Target, an acylphosphatase from Robinsoniella: MKVRKRLIILGTGSEKRLKPRLFFMAGKMGLSGWIINMSTGVLEAEFQGDERRIQKYIDRITAEYNLNMDNIRCELVEMDEADDGSLRIG

Starting binder, a nanobody numbered sequentially rather than by an antibody scheme: QVKLEESGGGSVQTGGSLRLTCAASGRTSSINTMGWFRQAPGKEREFVSGIRRLFGNAGYADSVKGRFTISRDNAKNTVDLQMNSLKPEDTAIYYCAASERFHLYKPAERYDYWGQGTQVTVSS

All structures and outcomes here are computed predictions, and none has been tested experimentally.

## Design 1

In the binder's CDR3, L104 rests against target E81 and A82, and its backbone hydrogen-bonds to target D80 and E81. With the starting design as the reference, what does L104D do?

Prediction: The effect is strongly negative, and the model cannot place the binder reliably. Aspartate probably brings unwelcome negative charge to an acidic loop while giving up leucine's nonpolar contact.

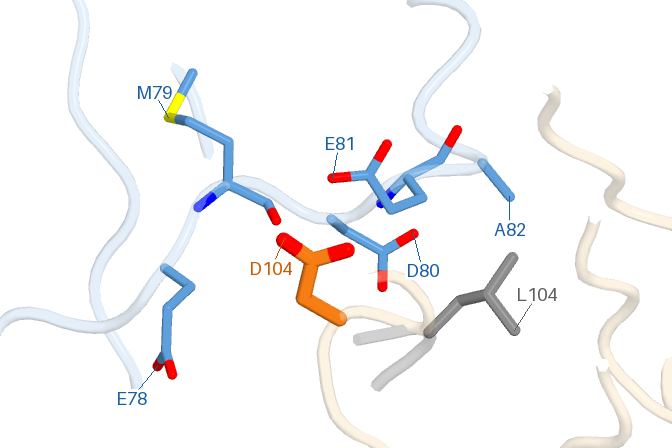
L104D overlaid on the reference pose near target D80, E81 and A82, with the old side chain gray, the new one orange and target residues blue. The close-ups each come from a single predicted structure, whose polar contacts are dashed; the discussion ignores those that don't recur across predictions.

## Design 2

Binder N57, in CDR2, lies against target R88. In CDR3, H103 hydrogen-bonds to target E46 and the backbone of E78 and M79, while L104 contacts target E81 and A82. How do N57E, H103Y and L104K fare together?

Prediction: They have a large negative effect, leaving no dependable pose. Tyrosine may be unable to reproduce histidine's hydrogen bonds, though no substitution is isolated.

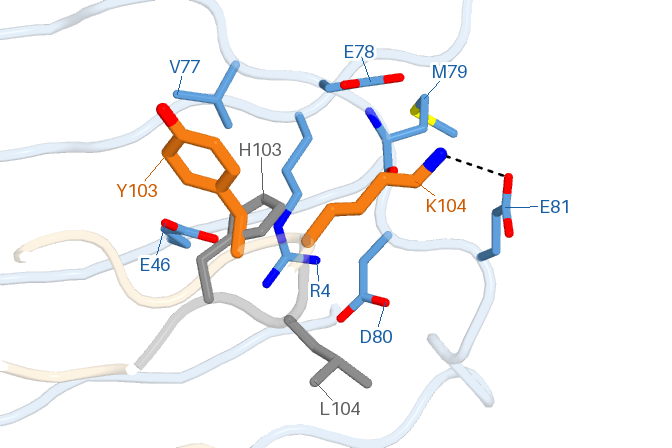
H103Y and L104K near target E46 and E78 to E81.

## Design 3

Binder G59, in CDR2, only grazes target E81 and A82, the residues L104 leans on. What follows from G59R with L104F?

Prediction: The effect is sharply negative, and the binder's position becomes uncertain. Both side chains grow, so crowding against the target loop could outweigh any attraction between arginine and its acidic residues.

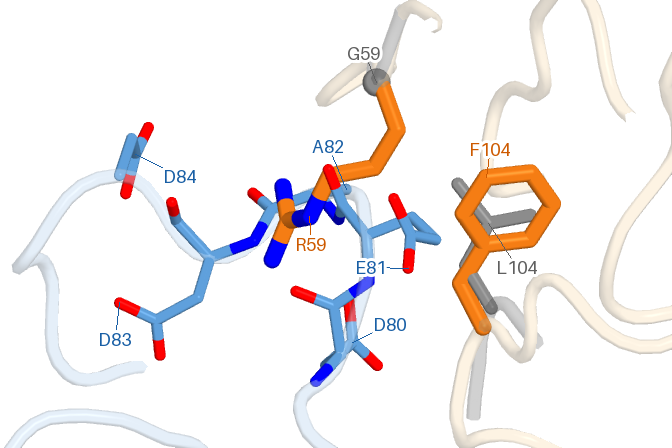
G59R and L104F overlaid on the reference pose beside target D80 to D84.

## Design 4

Binder A58 brushes target E81 and A82 from CDR2. In CDR3, F102 covers target W34 and I36, and Y105 lies against target E78. What comes of A58S, F102I and Y105W?

Prediction: Here the effect is negative. S58 and W105 keep the same partners, but I102 contacts W34 without I36. Thinner coverage of this hydrophobic strand surface may contribute, although the other substitutions could too.

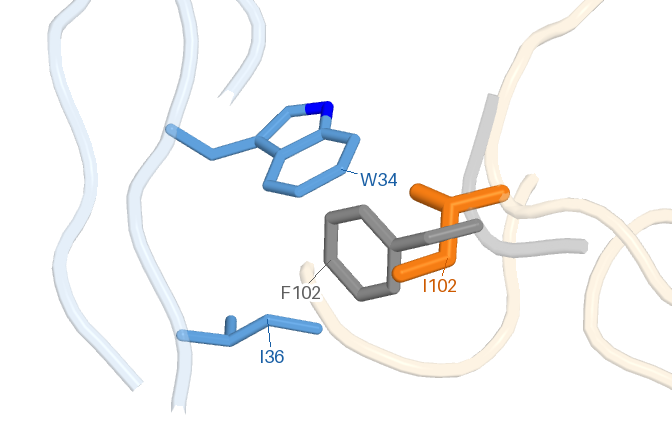
F102I with target W34 and I36.

## Design 5

Binder K106, in CDR3, sits against target E81. How does K106Y alone compare with the reference?

Prediction: A large negative effect results, with no trustworthy placement. A flexible, positively charged lysine plausibly suits this acidic neighbor better than a rigid aromatic ring, even without a salt bridge.

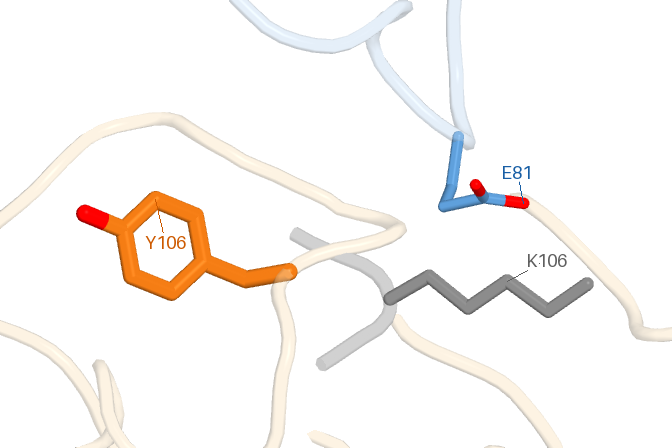
K106Y overlaid on the reference pose next to target E81.

## Design 6

Binder N57 contacts target R88, and L104 meets the target's D80 to A82 stretch. What happens with N57W and L104K?

Prediction: The pair has a strongly negative effect, and no reliable complex emerges. Lysine at 104 has now appeared in two unfavorable designs, suggesting that complementary charge is insufficient, but position 57 changed in both.

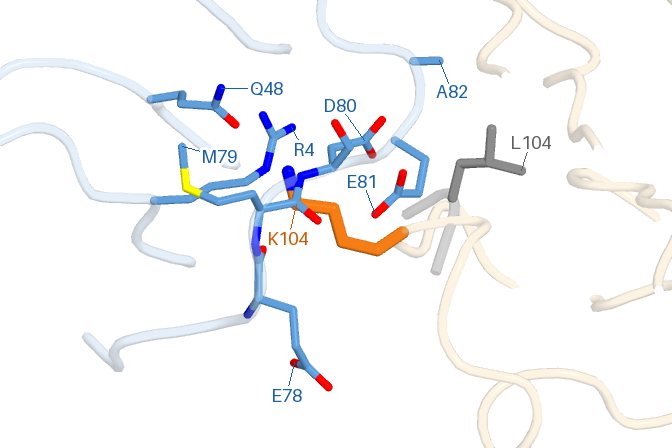
L104K overlaid on the reference pose among target R4, Q48 and E78 to A82.

## Design 7

Binder F55, in CDR2, contacts target W34, R88, I89 and G90, and its backbone hydrogen-bonds to R88. F102 meets target W34 and I36, and Y105 meets target E78. What do F55M, F102V and Y105L do?

Prediction: Their effect is heavily negative, and the pose is left unresolved. Three aromatic rings disappear at once, and the lighter replacements may cover too little of the target, particularly around W34.

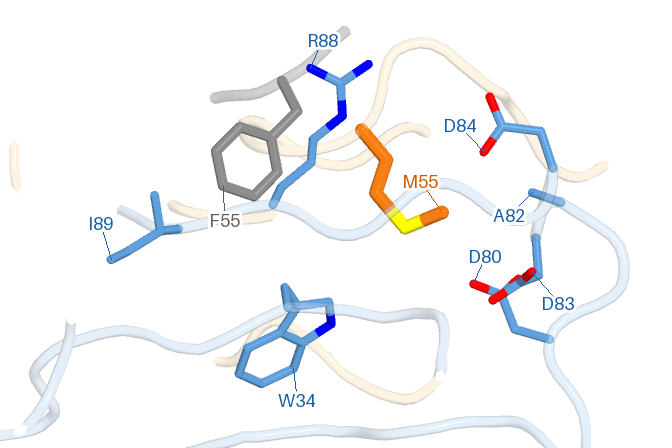
F55M near target W34, R88 and I89.

## Design 8

Binder N57 lies beside target R88, and L104 beside target E81 and A82. How does the design respond to N57Y and L104I?

Prediction: The effect is strongly negative, with no credible pose. Isoleucine is as hydrophobic as leucine, but branches nearer the backbone and might disturb its hydrogen bonds. The bulky tyrosine could equally be responsible.

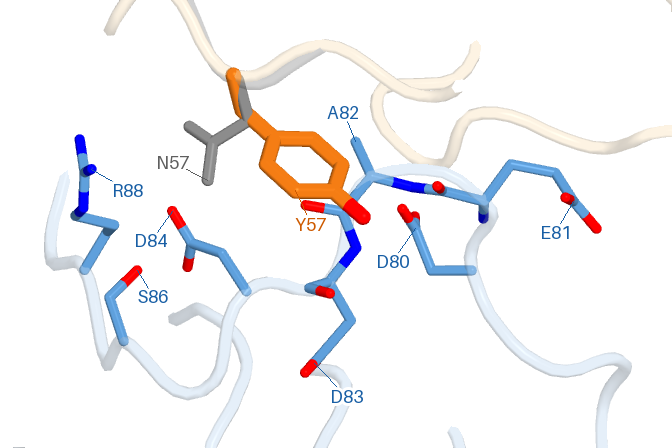
N57Y overlaid on the reference pose near target D80 to D84 and R88.

## Design 9

Binder R52, in CDR2, forms a salt bridge with target D80. N57 contacts target R88, and Y105 contacts target E78. What is the result of R52P, N57Q and Y105N?

Prediction: The negative effect is large, and the model settles on no clear arrangement. Proline cannot make the salt bridge and may reshape CDR2, a reasonable explanation that this combination cannot confirm.

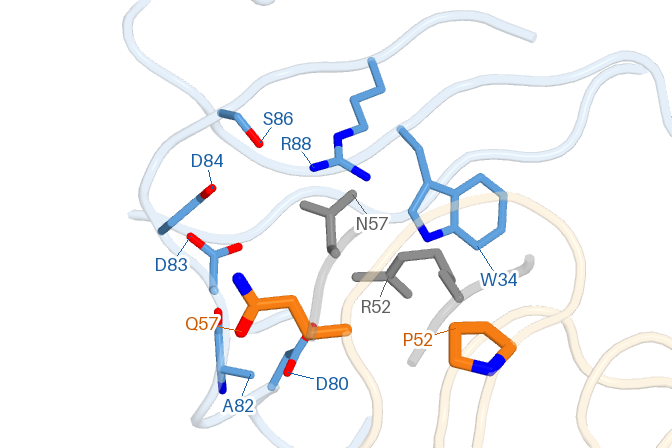
N57Q and R52P near target W34, D80 and R88.

## Design 10

Binder A58 makes only glancing contact with target E81 and A82. What does A58Y do alone?

Prediction: Its effect is strongly negative, and the binder loses its well-defined placement. Light contact need not mean spare room: this position may accommodate only small side chains, such as alanine or the serine of design 4.

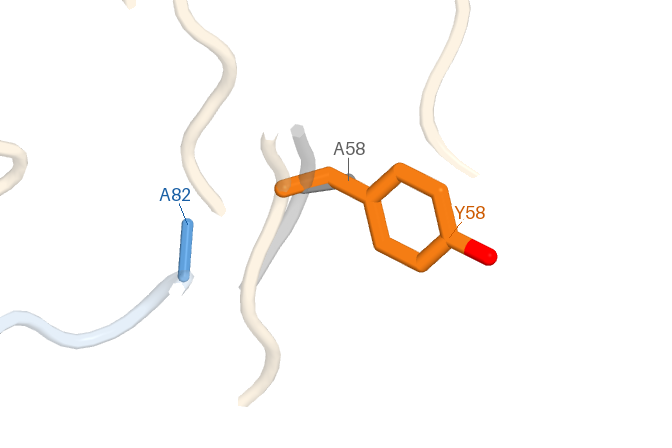
A58Y overlaid on the reference pose beside target A82.

## Design 11

Binder F55 spans target W34 and R88 to G90, while P107 in CDR3 skims target E78. How do F55I and P107R fare?

Prediction: The effect is negative. I55 retains just a faint contact with R88, and R107 still only skims E78, forming no salt bridge. Lost aromatic coverage at 55 is the likelier cause, though it is not isolated.

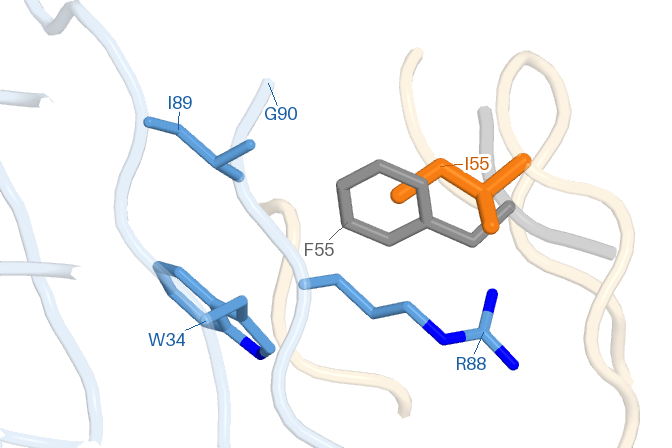
F55I with target W34, R88, I89 and G90.

## Design 12

Binder F55 rests on target W34, R88, I89 and G90, with a backbone hydrogen bond to R88. What does F55W do alone?

Prediction: The effect is positive, and this design becomes the reference. W55 keeps W34, R88 and I89 and reaches I36, while giving up G90 and the hydrogen bond. The broader ring probably covers the hydrophobic patch more fully, consistent with the poorer designs carrying methionine or isoleucine here.

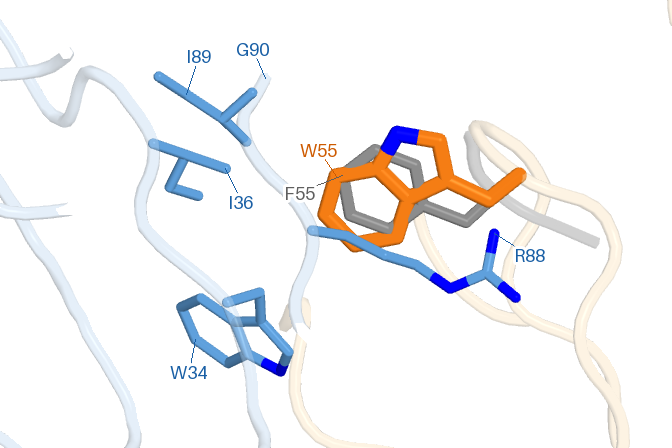
F55W with target W34, I36, R88, I89 and G90.

## Design 13

Binder L104 holds the target's D80 to A82 stretch through side-chain contact and backbone hydrogen bonds, and Y105 lies against target E78. What happens when L104G and Y105I join W55?

Prediction: The effect is strongly negative. G104 loses those interactions and merely brushes target E46, while I105 shifts to E81 and A82. Binder H103 also loses its contact with E78 and its hydrogen bonds to the E78 and M79 backbone. CDR3 appears to slip out of register, perhaps because leucine helped position it.

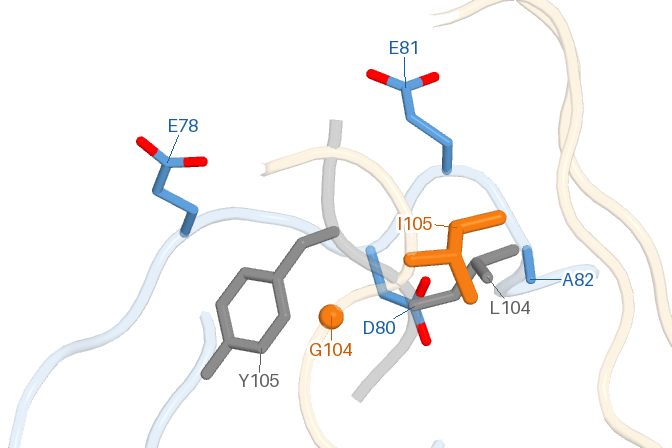
L104G and Y105I with target E78, D80, E81 and A82.

## Design 14

Binder L54, in CDR2, lightly touches target G90. How does L54T compare with the reference?

Prediction: It has a negative effect. T54 makes no persistent target contact, binder W55 loses target I89, and binder N57 loses target R88. Leucine may therefore help hold its CDR2 neighbors in position.

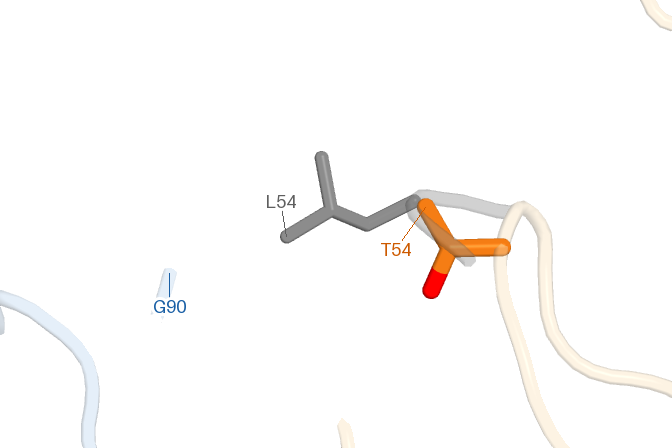
L54T near target G90.

## Design 15

Binder F102 covers target W34 and I36, whereas R101 and Y111, also in CDR3, make no lasting target contact. What do R101S, F102L and Y111W do?

Prediction: Together they have a large negative effect, and no dependable pose is found. Residues outside the interface might support the shape of CDR3, but the contacts do not identify a cause.

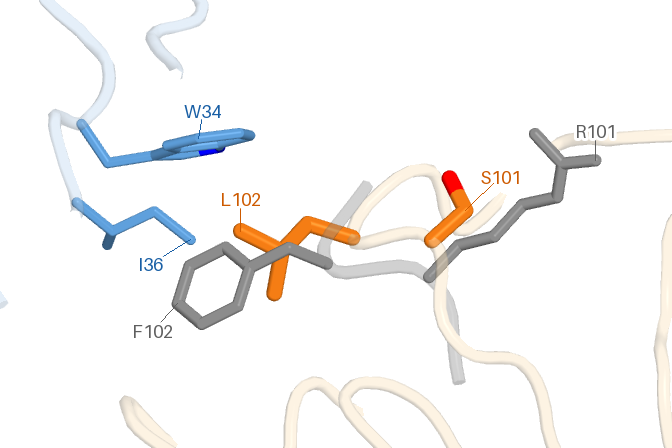
F102L and R101S near target W34 and I36.

## Design 16

In the reference, binder F102 lies on target W34 and I36, and P107 grazes target E78. What follows from F102L with P107G?

Prediction: This pair has a positive effect and becomes part of the reference. L102 keeps both partners, while G107 has no regular target contact. Binder N57 loses target R88, and binder R52 approaches the like-charged target R4, so the contacts do not explain the gain. Leucine seems sufficient for the hydrophobic patch, and glycine may let CDR3 relax, but neither is isolated.

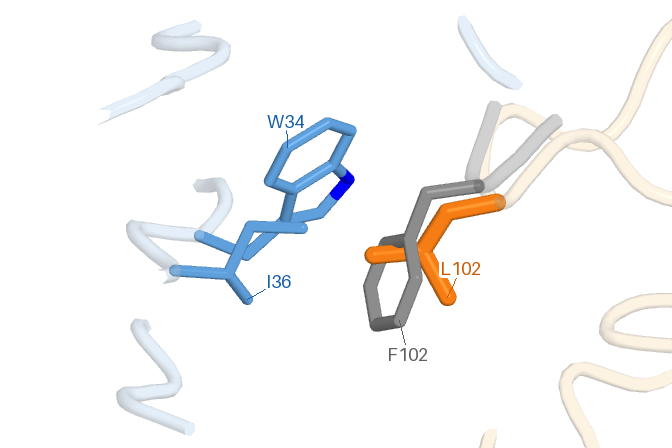
F102L with target W34 and I36.

## Design 17

Binder S30 and T33 in CDR1, like Y111 in CDR3, have no sustained contact with the target. What comes of S30I, T33V and Y111W?

Prediction: The effect is positive, and all three are kept. None of the new residues engages the target steadily, so any benefit is presumably indirect, perhaps through packing within the binder. F102L and Y111W now coexist in a favored design, which casts suspicion on R101S in design 15 without proving it responsible.

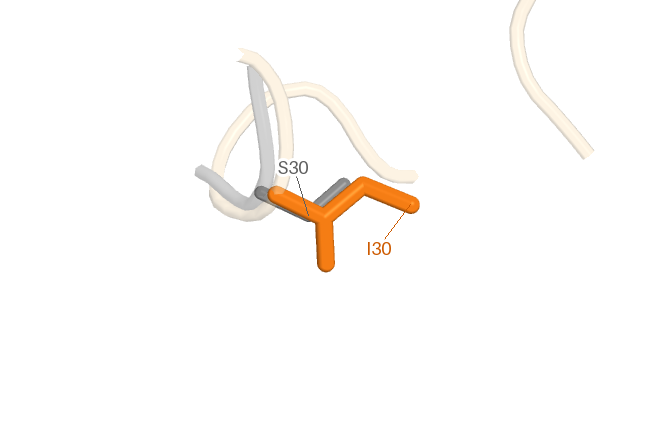
S30I, with no target residue close enough to be drawn.

## The resulting binder

Design 17 is the best overall, carrying S30I, T33V, F55W, F102L, P107G and Y111W. Relative to the start, the predicted effect is strongly positive, and the interface is modelled with confidence.

Final sequence: QVKLEESGGGSVQTGGSLRLTCAASGRTSIINVMGWFRQAPGKEREFVSGIRRLWGNAGYADSVKGRFTISRDNAKNTVDLQMNSLKPEDTAIYYCAASERLHLYKGAERWDYWGQGTQVTVSS

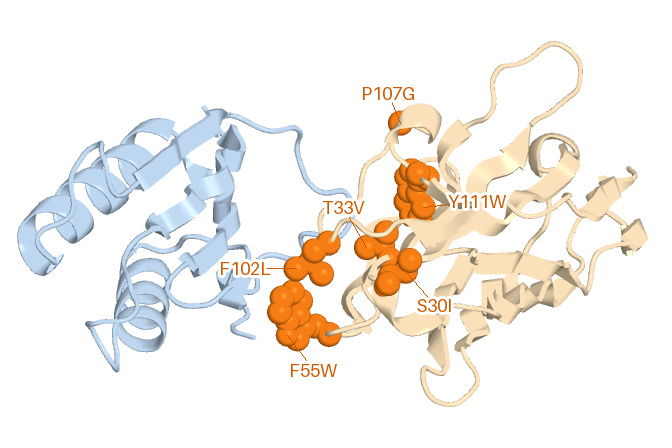
The final complex, with the target pale blue, the binder pale orange and side chains that differ from the start shown as orange spheres.

## What this target wants

The predictions favor hydrophobic coverage of target W34 and I36. Binder position 55 does best with tryptophan, which also reaches target R88, and position 102 accepts phenylalanine or leucine. Designs with isoleucine or valine at 102, or methionine or isoleucine at 55, fare worse, though always alongside other substitutions.

Along the target's acidic loop, the predictions favor keeping the original hydrogen bonds and charges. Binder H103 bonds to the E78 and M79 backbone and to E46 on a strand, while L104 pairs backbone to backbone with E81. Every design replacing L104 fares much worse. Binder R52 and R110 form salt bridges with target D80 and E78, Y105 lies against target E78, and K106 and framework F47 meet target E81.

At the margins, the predictions favor leucine at binder position 54, a small residue at 58 and, more tentatively, asparagine at 57, which in the final complex hydrogen-bonds to the target's A82 backbone. The clearest things to avoid are aspartate at 104, threonine at 54, and tyrosine at 58 or 106.